A nanobody against a DUF503 protein

Our target is a DUF503 domain-containing protein from an Aerophobetes bacterium.

Here is its sequence: MVIGTLELYIRLLSCNSLKDKRRIVKSLLSRIRNNFNVSIAEVGDYPLWRRAKIGIAFLSPNIQYSNKVLDKILEFIEKEGDFFIIDYRKEIL

The binder is a 117-residue nanobody, which starts as: QVQLQESGGGLVQAGGSLRLSCKASGIIVSEHRVTWYRQAPGKERELVALIRKDGSTNTVDSVKGRFTISRDNVQNTVYLEMNNLKPEDTAVYYCNAFLVLRNARYWGQGTQVTVSS

Co-folded model of the target and the binder:
Amino acid sequence: MVIGTLELYIRLLSCNSLKDKRRIVKSLLSRIRNNFNVSIAEVGDYPLWRRAKIGIAFLSPNIQYSNKVLDKILEFIEKEGDFFIIDYRKEIL
Amino acid sequence: QVQLQESGGGLVQAGGSLRLSCKASGIIVSEHRVTWYRQAPGKERELVALIRKDGSTNTVDSVKGRFTISRDNVQNTVYLEMNNLKPEDTAVYYCNAFLVLRNARYWGQGTQVTVSS
Repeated sequence: MVIGTLELYIRLLSCNSLKDKRRIVKSLLSRIRNNFNVSIAEVGDYPLWRRAKIGIAFLSPNIQYSNKVLDKILEFIEKEGDFFIIDYRKEIL
Repeated sequence: QVQLQESGGGLVQAGGSLRLSCKASGIIVSEHRVTWYRQAPGKERELVALIRKDGSTNTVDSVKGRFTISRDNVQNTVYLEMNNLKPEDTAVYYCNAFLVLRNARYWGQGTQVTVSS
């Protein structure tokens, strides 16, 4: 039994205010929660309205399954039109 | 080995047009996100346009309607069509590929675009 984790640094496209950021990030978190069985939250870069730091964690039976789920999450996020991944860190605990 | 090579930059009068090319080797451009960035003197490198694996595109507001990103899968090349150029578009333009599952980024050498008033 392991914990899959993902730390994401995203750039927000067409984001012109902190209000826009809150709406875009909230929508992203909701879509990920709806498609994946994970715990997810914004965890940093709060005053930077063109960037966001997102944390993801989930319980997994093994390392192999964890990497499969993490890769699917990354591909899902990469398809979204209002932002893109700057960087990320995967860790399996 | 992944390599990206930009070309098509040069000196052009304001209102003119240029087409930049980013030829790739070692990857297939249609399988990854490809992004054009630019860096003006004394400024940070900034996003200009991107094309995704599925062919969808984004451009930043400052160039929307003037710049178009496209892809030729046969030539394995990504283009940036730049119309109605302005002096503020003067910069070195860079092509970038992001291999998301490897968390790997590859940059070209850059091509200079200079727009005279």

The site on the target runs from a helix carrying D71, L74, E75, E78 and K79, through a loop at E80 to D82, into a strand from F83 to Y88, with L13 nearby. Numbering is sequential along each chain and follows no antibody scheme. Every structure and binding effect here is computed rather than measured.

We begin with two binder substitutions, R33I and N103W. R33, in CDR1, forms a salt bridge with target E78, rests against F84 and hydrogen-bonds to the I85 backbone. N103, in CDR3, hydrogen-bonds to target D87 and Y88. Introducing the pair is predicted to lower binding sharply. No reliable pose emerges, and we cannot divide the blame.

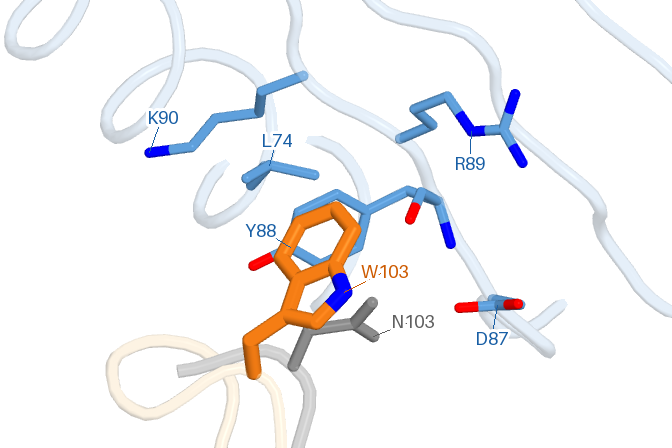
N103W is laid onto the earlier pose near target L74, D87, Y88, R89 and K90, with the old side chain gray, the new one orange and target residues blue. Here and below, any dashes link polar atoms that lie close in one sampled model; some don't hold up in repeat predictions, and the text doesn't count them.

Back on the starting design, R33G removes the side chain that reaches target E78, F84 and I85. For this variant, predicted binding deteriorates. Glycine only grazes E78, and the missing salt bridge and packing are the likely cost.

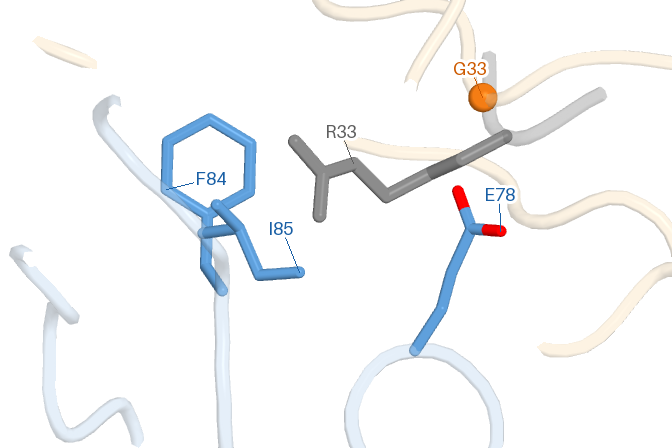
R33G is shown with target E78, F84 and I85.

Next, N103H replaces the asparagine bonded to target D87 and Y88. The predicted outcome is a gain of affinity. Histidine keeps both partners despite losing a backbone hydrogen bond, while binder V100 gains contact with target L74. The ring may fit better against Y88 while remaining polar enough for D87. We carry N103H forward.

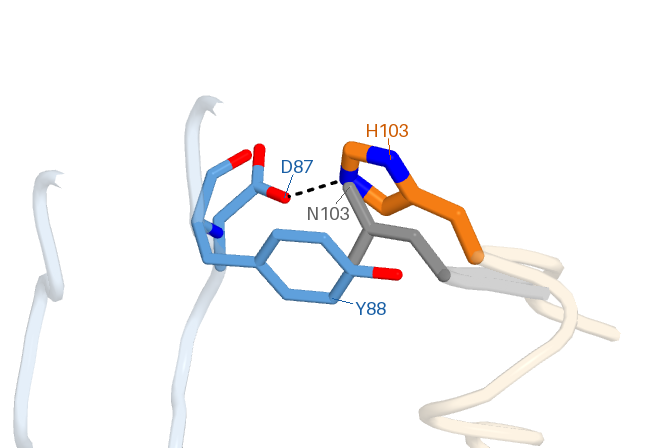
N103H is shown with target D87 and Y88.

In CDR2, D54N and S56N change two residues with no lasting target contact. According to the prediction, this variant binds better than the best design so far. N54 now hydrogen-bonds to the backbone of target K79, while N56 finds no regular partner. Removing a negative charge near an acidic surface may help, though this step isolates neither substitution. Both are kept.

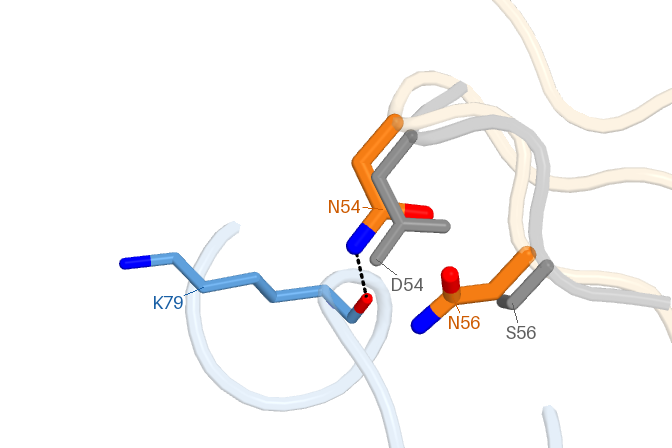
D54N and S56N are shown with target K79.

R105E reverses the charge of a CDR3 residue that hydrogen-bonds to the backbone of target I86. The resulting sequence is expected to bind about as tightly. The bond disappears, which suggests that it contributes little. We stay with arginine.

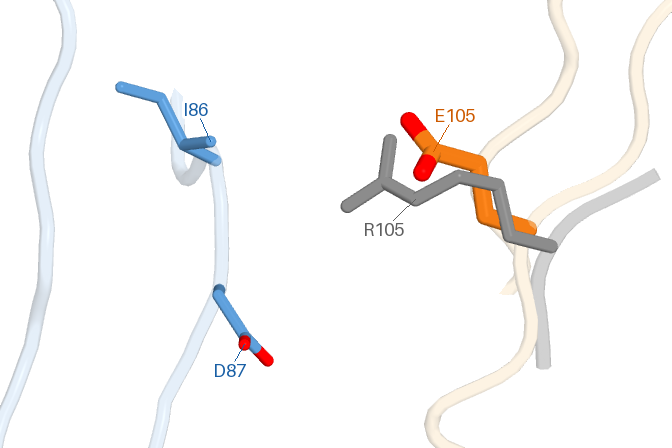
R105E is shown with target I86 and D87.

Now we combine L50F, at a CDR2 leucine touching target F84, with H103V, at the histidine engaging target D87 and Y88. Together they greatly weaken predicted binding, and the binder cannot be placed with confidence. Valine's side chain cannot form hydrogen bonds, which may be part of the reason.

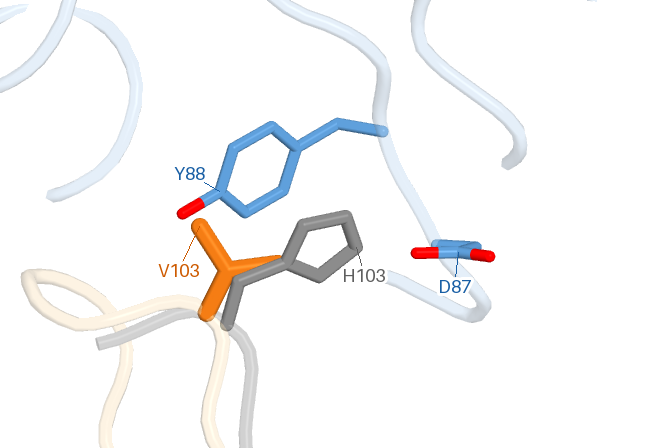
H103V is shown with target D87 and Y88.

N58Q lengthens a CDR2 side chain lying against target L13. Introducing it is predicted to leave binding essentially intact. Glutamine retains that contact and bonds to the target's G81 backbone. Either amide seems to serve, and N58 stays.

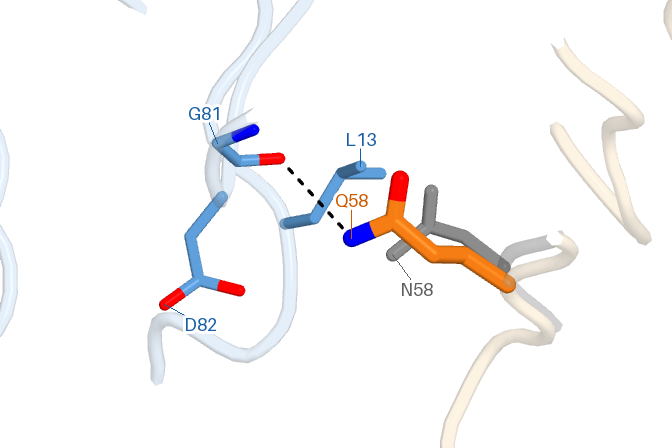
N58Q is shown with target L13, G81 and D82.

The next step pairs N54D with L101Y. N54 bonds to the target's K79 backbone, and L101, in CDR3, lies along the target helix at D71, L74 and E75. For this variant, computed binding deteriorates severely. With no dependable pose, we can only suspect the restored charge, the bulky ring, or both.

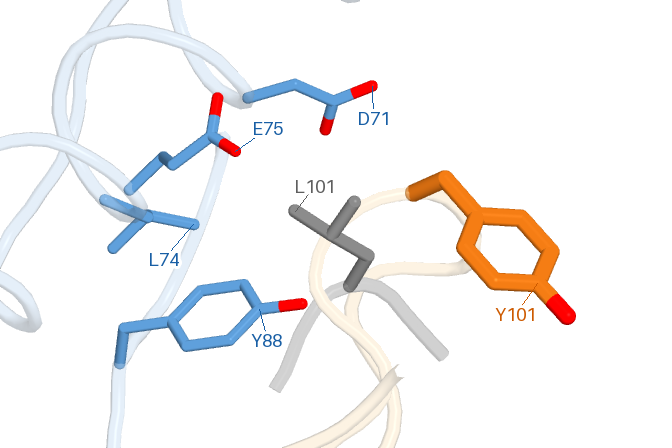
L101Y is shown with target D71, L74, E75 and Y88.

R52N shortens a CDR2 arginine that touches target E80 and hydrogen-bonds to the backbones of E78, G81 and F83. The prediction is a large loss of affinity. Asparagine merely brushes target E78 to E80, and is probably too short to reach the backbone oxygens where the helix ends.

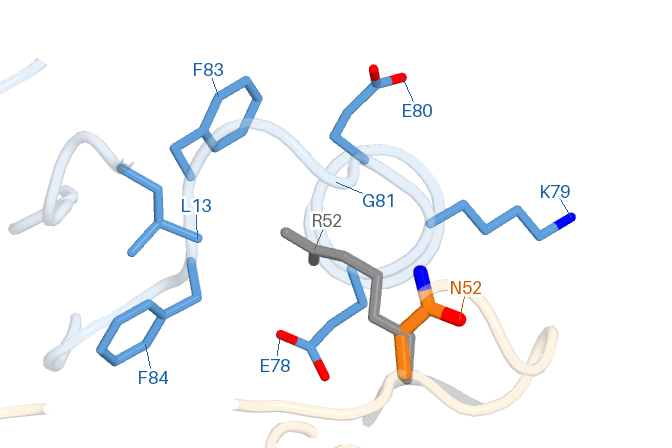
R52N is shown with target L13, E78 to G81, F83 and F84.

R52H with N54D alters that same arginine and the asparagine bonded to target K79. According to the prediction, the variant binds far worse than the best design so far. Both new residues make only glancing contact. CDR2 loses its bonds from these positions and becomes more negative, which plausibly suits this acidic site poorly.

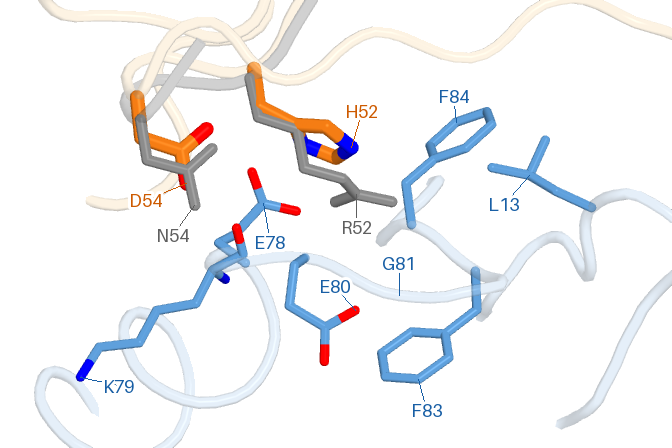
R52H and N54D are shown with target L13, E78 to G81, F83 and F84.

R33E and V100I come next. Both original residues touch target E78, with R33 also meeting F84 and I85, and V100 meeting L74 and Y88. This sequence is modelled as binding much more loosely. I100 adds packing against target I85 and Y88, but E33 keeps only F84. Placing an acid near E78 is the likely problem, even though binder K53 takes up a salt bridge there.

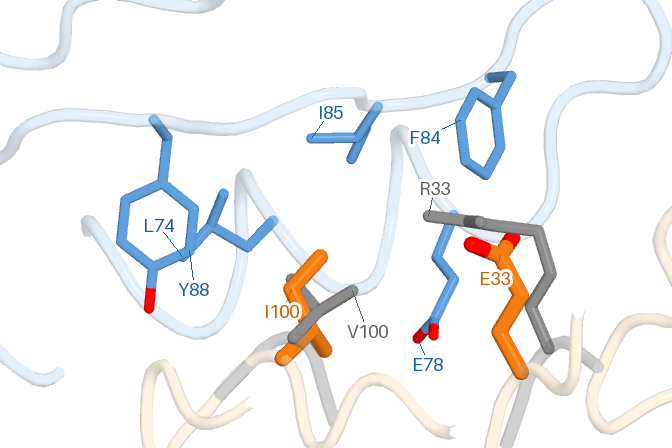
V100I and R33E are shown with target L74, E78, F84, I85 and Y88.

R52W and R105F put aromatic rings in place of the arginines bonded to the target backbone around G81 and at I86, respectively. The pair weakens predicted binding. W52 lies against target K79, E80 and F84, and F105 along I85 to Y88. The added packing apparently cannot make up for the lost hydrogen bonds and charge.

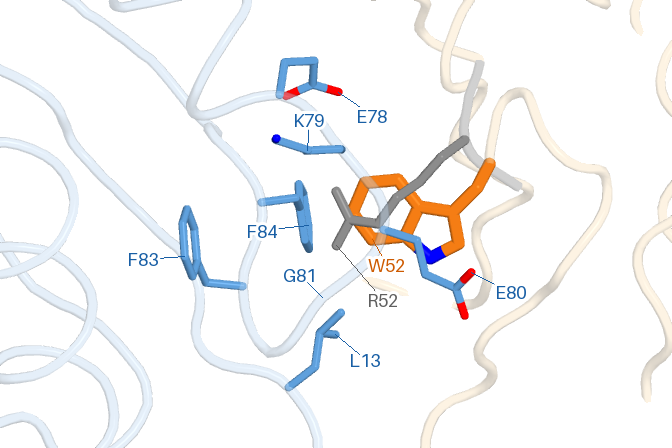
R52W is shown with target L13, E78 to G81, F83 and F84.

Now take V100A with R105H. V100 nestles against target L74 and E78, and R105 bonds to target I86. Introducing both is expected to lower binding. H105 preserves the I86 bond, while A100 keeps its backbone bond to target Y88 but loses the packing. That points toward the smaller side chain at position 100.

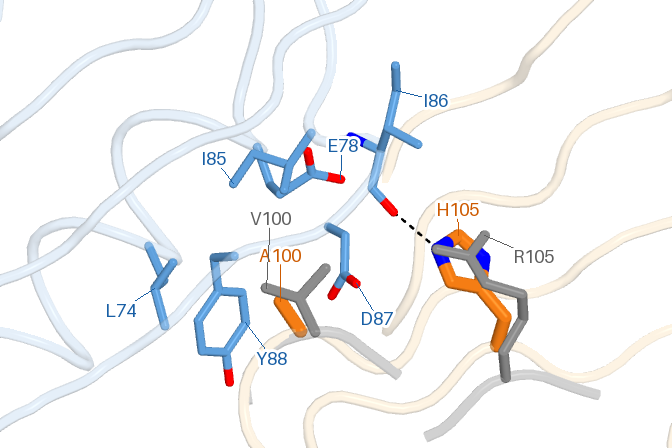
V100A and R105H are shown with target L74, E78 and I85 to Y88.

L50F alone enlarges the leucine beside target F84. For this variant, modelled binding declines. The ring touches both L13 and F84 on the target, but binder N54 loses its bond to target K79, so the extra bulk may shift CDR2. The drop is smaller than with H103V included, suggesting that the valine did harm of its own.

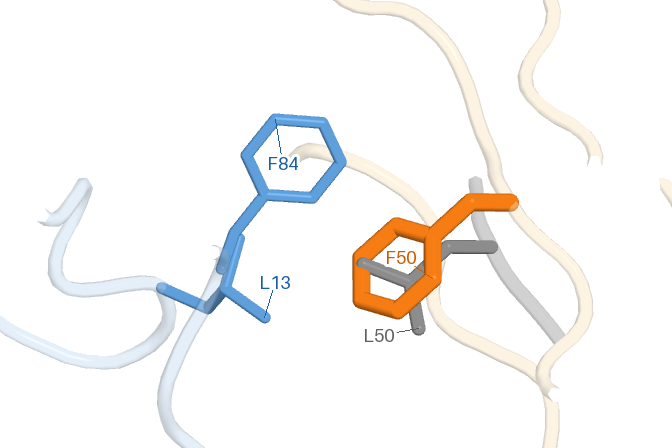
L50F is shown with target L13 and F84.

R105H alone replaces the arginine bonded to the target's I86 backbone. The predicted outcome is no appreciable change in affinity, and we keep R105. Histidine makes the same bond, which supports alanine as the cause of the loss when V100A accompanied it.

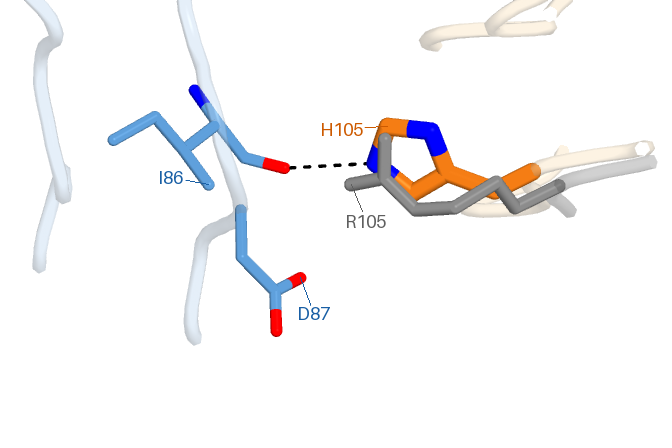
R105H is shown with target I86 and D87.

R52K exchanges the arginine that holds the backbone of target E78, G81 and F83. According to the prediction, it binds much like the best design so far. Lysine still reaches G81 and F83, so a long, positive hydrogen-bond donor seems to be what matters. R52 stays.

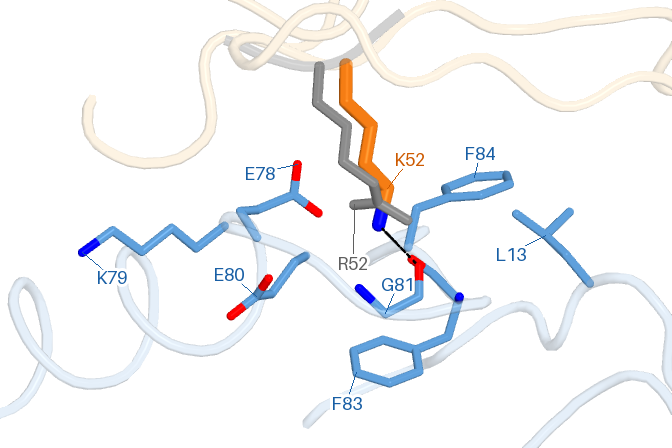
R52K is shown with target L13, E78 to G81, F83 and F84.

R33N puts a short amide where arginine meets target E78, F84 and I85. This sequence is predicted to bind far more loosely. Asparagine hydrogen-bonds to E78 but loses the other two partners. As with glycine, the position appears to miss arginine's charge and reach, though the contacts do not explain why asparagine fares worse.

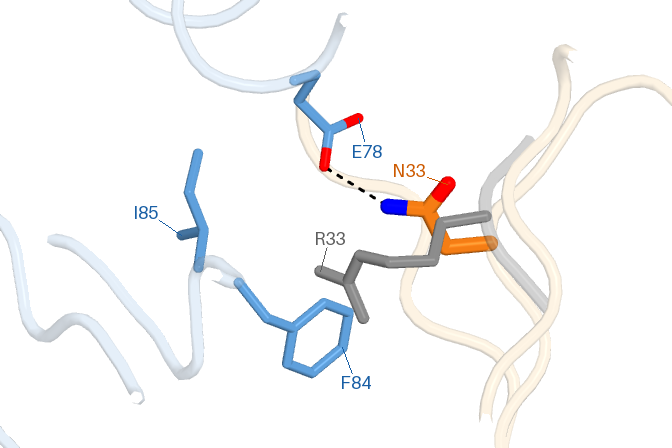
R33N is shown with target E78, F84 and I85.

L99H changes a CDR3 residue with no persistent target contact. The substitution improves predicted binding, and we keep it. Histidine makes no steady contact either, but binder K53 gains a salt bridge with target E75, and binder R52 and N56 gain contacts with target K79. The effect is presumably indirect, by a route the contacts do not reveal.

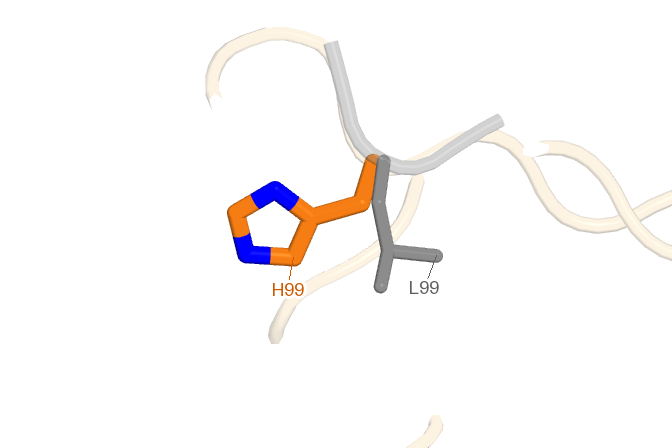
L99H is shown with no target residue close enough to draw.

R105Y places tyrosine at the position bonded to target I86. Introducing it is predicted to leave binding about the same. The bond to the target backbone persists, in keeping with a tolerant position, and we retain arginine.

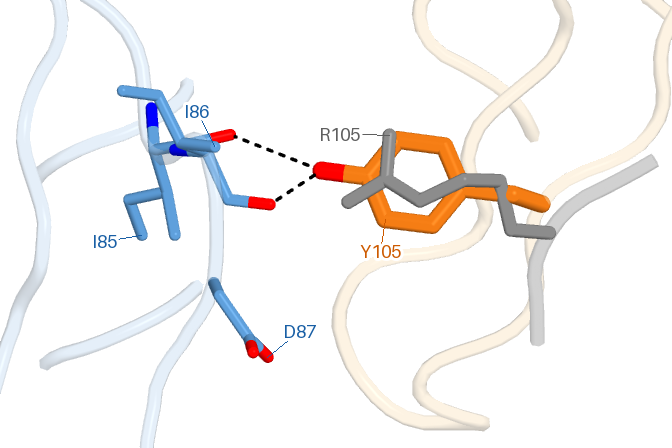
R105Y is shown with target I85, I86 and D87.

The best design overall carries D54N, S56N, L99H and N103H, and is predicted to bind far better than the start, with a confidently modelled interface.

Its sequence is: QVQLQESGGGLVQAGGSLRLSCKASGIIVSEHRVTWYRQAPGKERELVALIRKNGNTNTVDSVKGRFTISRDNVQNTVYLEMNNLKPEDTAVYYCNAFHVLRHARYWGQGTQVTVSS

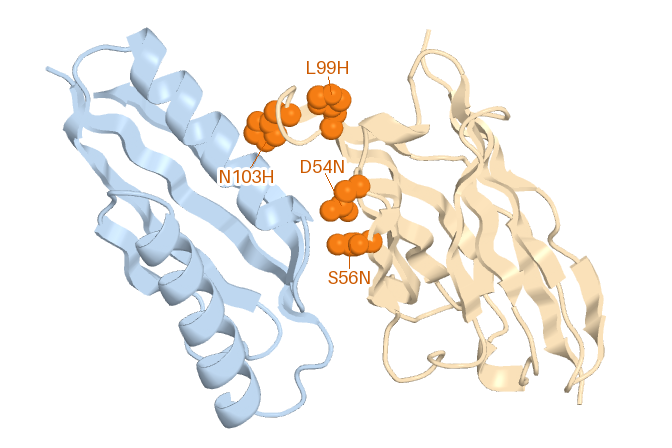
The final complex shows the target in pale blue and the binder in pale orange, with side chains that differ from the start as orange spheres.

So what does this target want? The predictions favor positive side chains and hydrogen-bond donors facing its acidic helix and exposed backbone. On the binder, that means arginine at 33 to span target E78, F84 and I85, and arginine or lysine at 52 to reach the backbone around target G81. Asparagines at 54 and 56 are favored as a pair, and leucine is preferred to phenylalanine at 50, beside target F84.

In CDR3, the predictions favor histidine at 103 for target D87 and Y88, and histidine at 99 for less obvious reasons. Binder V100 and L101 supply aliphatic packing along the target helix. Position 105 accepts varied side chains, and position 58 in CDR2 takes either amide. The changes to avoid are shortening or neutralizing 33 and 52, adding bulk at 50 and, judging from paired substitutions, shrinking 100 or making 103 hydrophobic.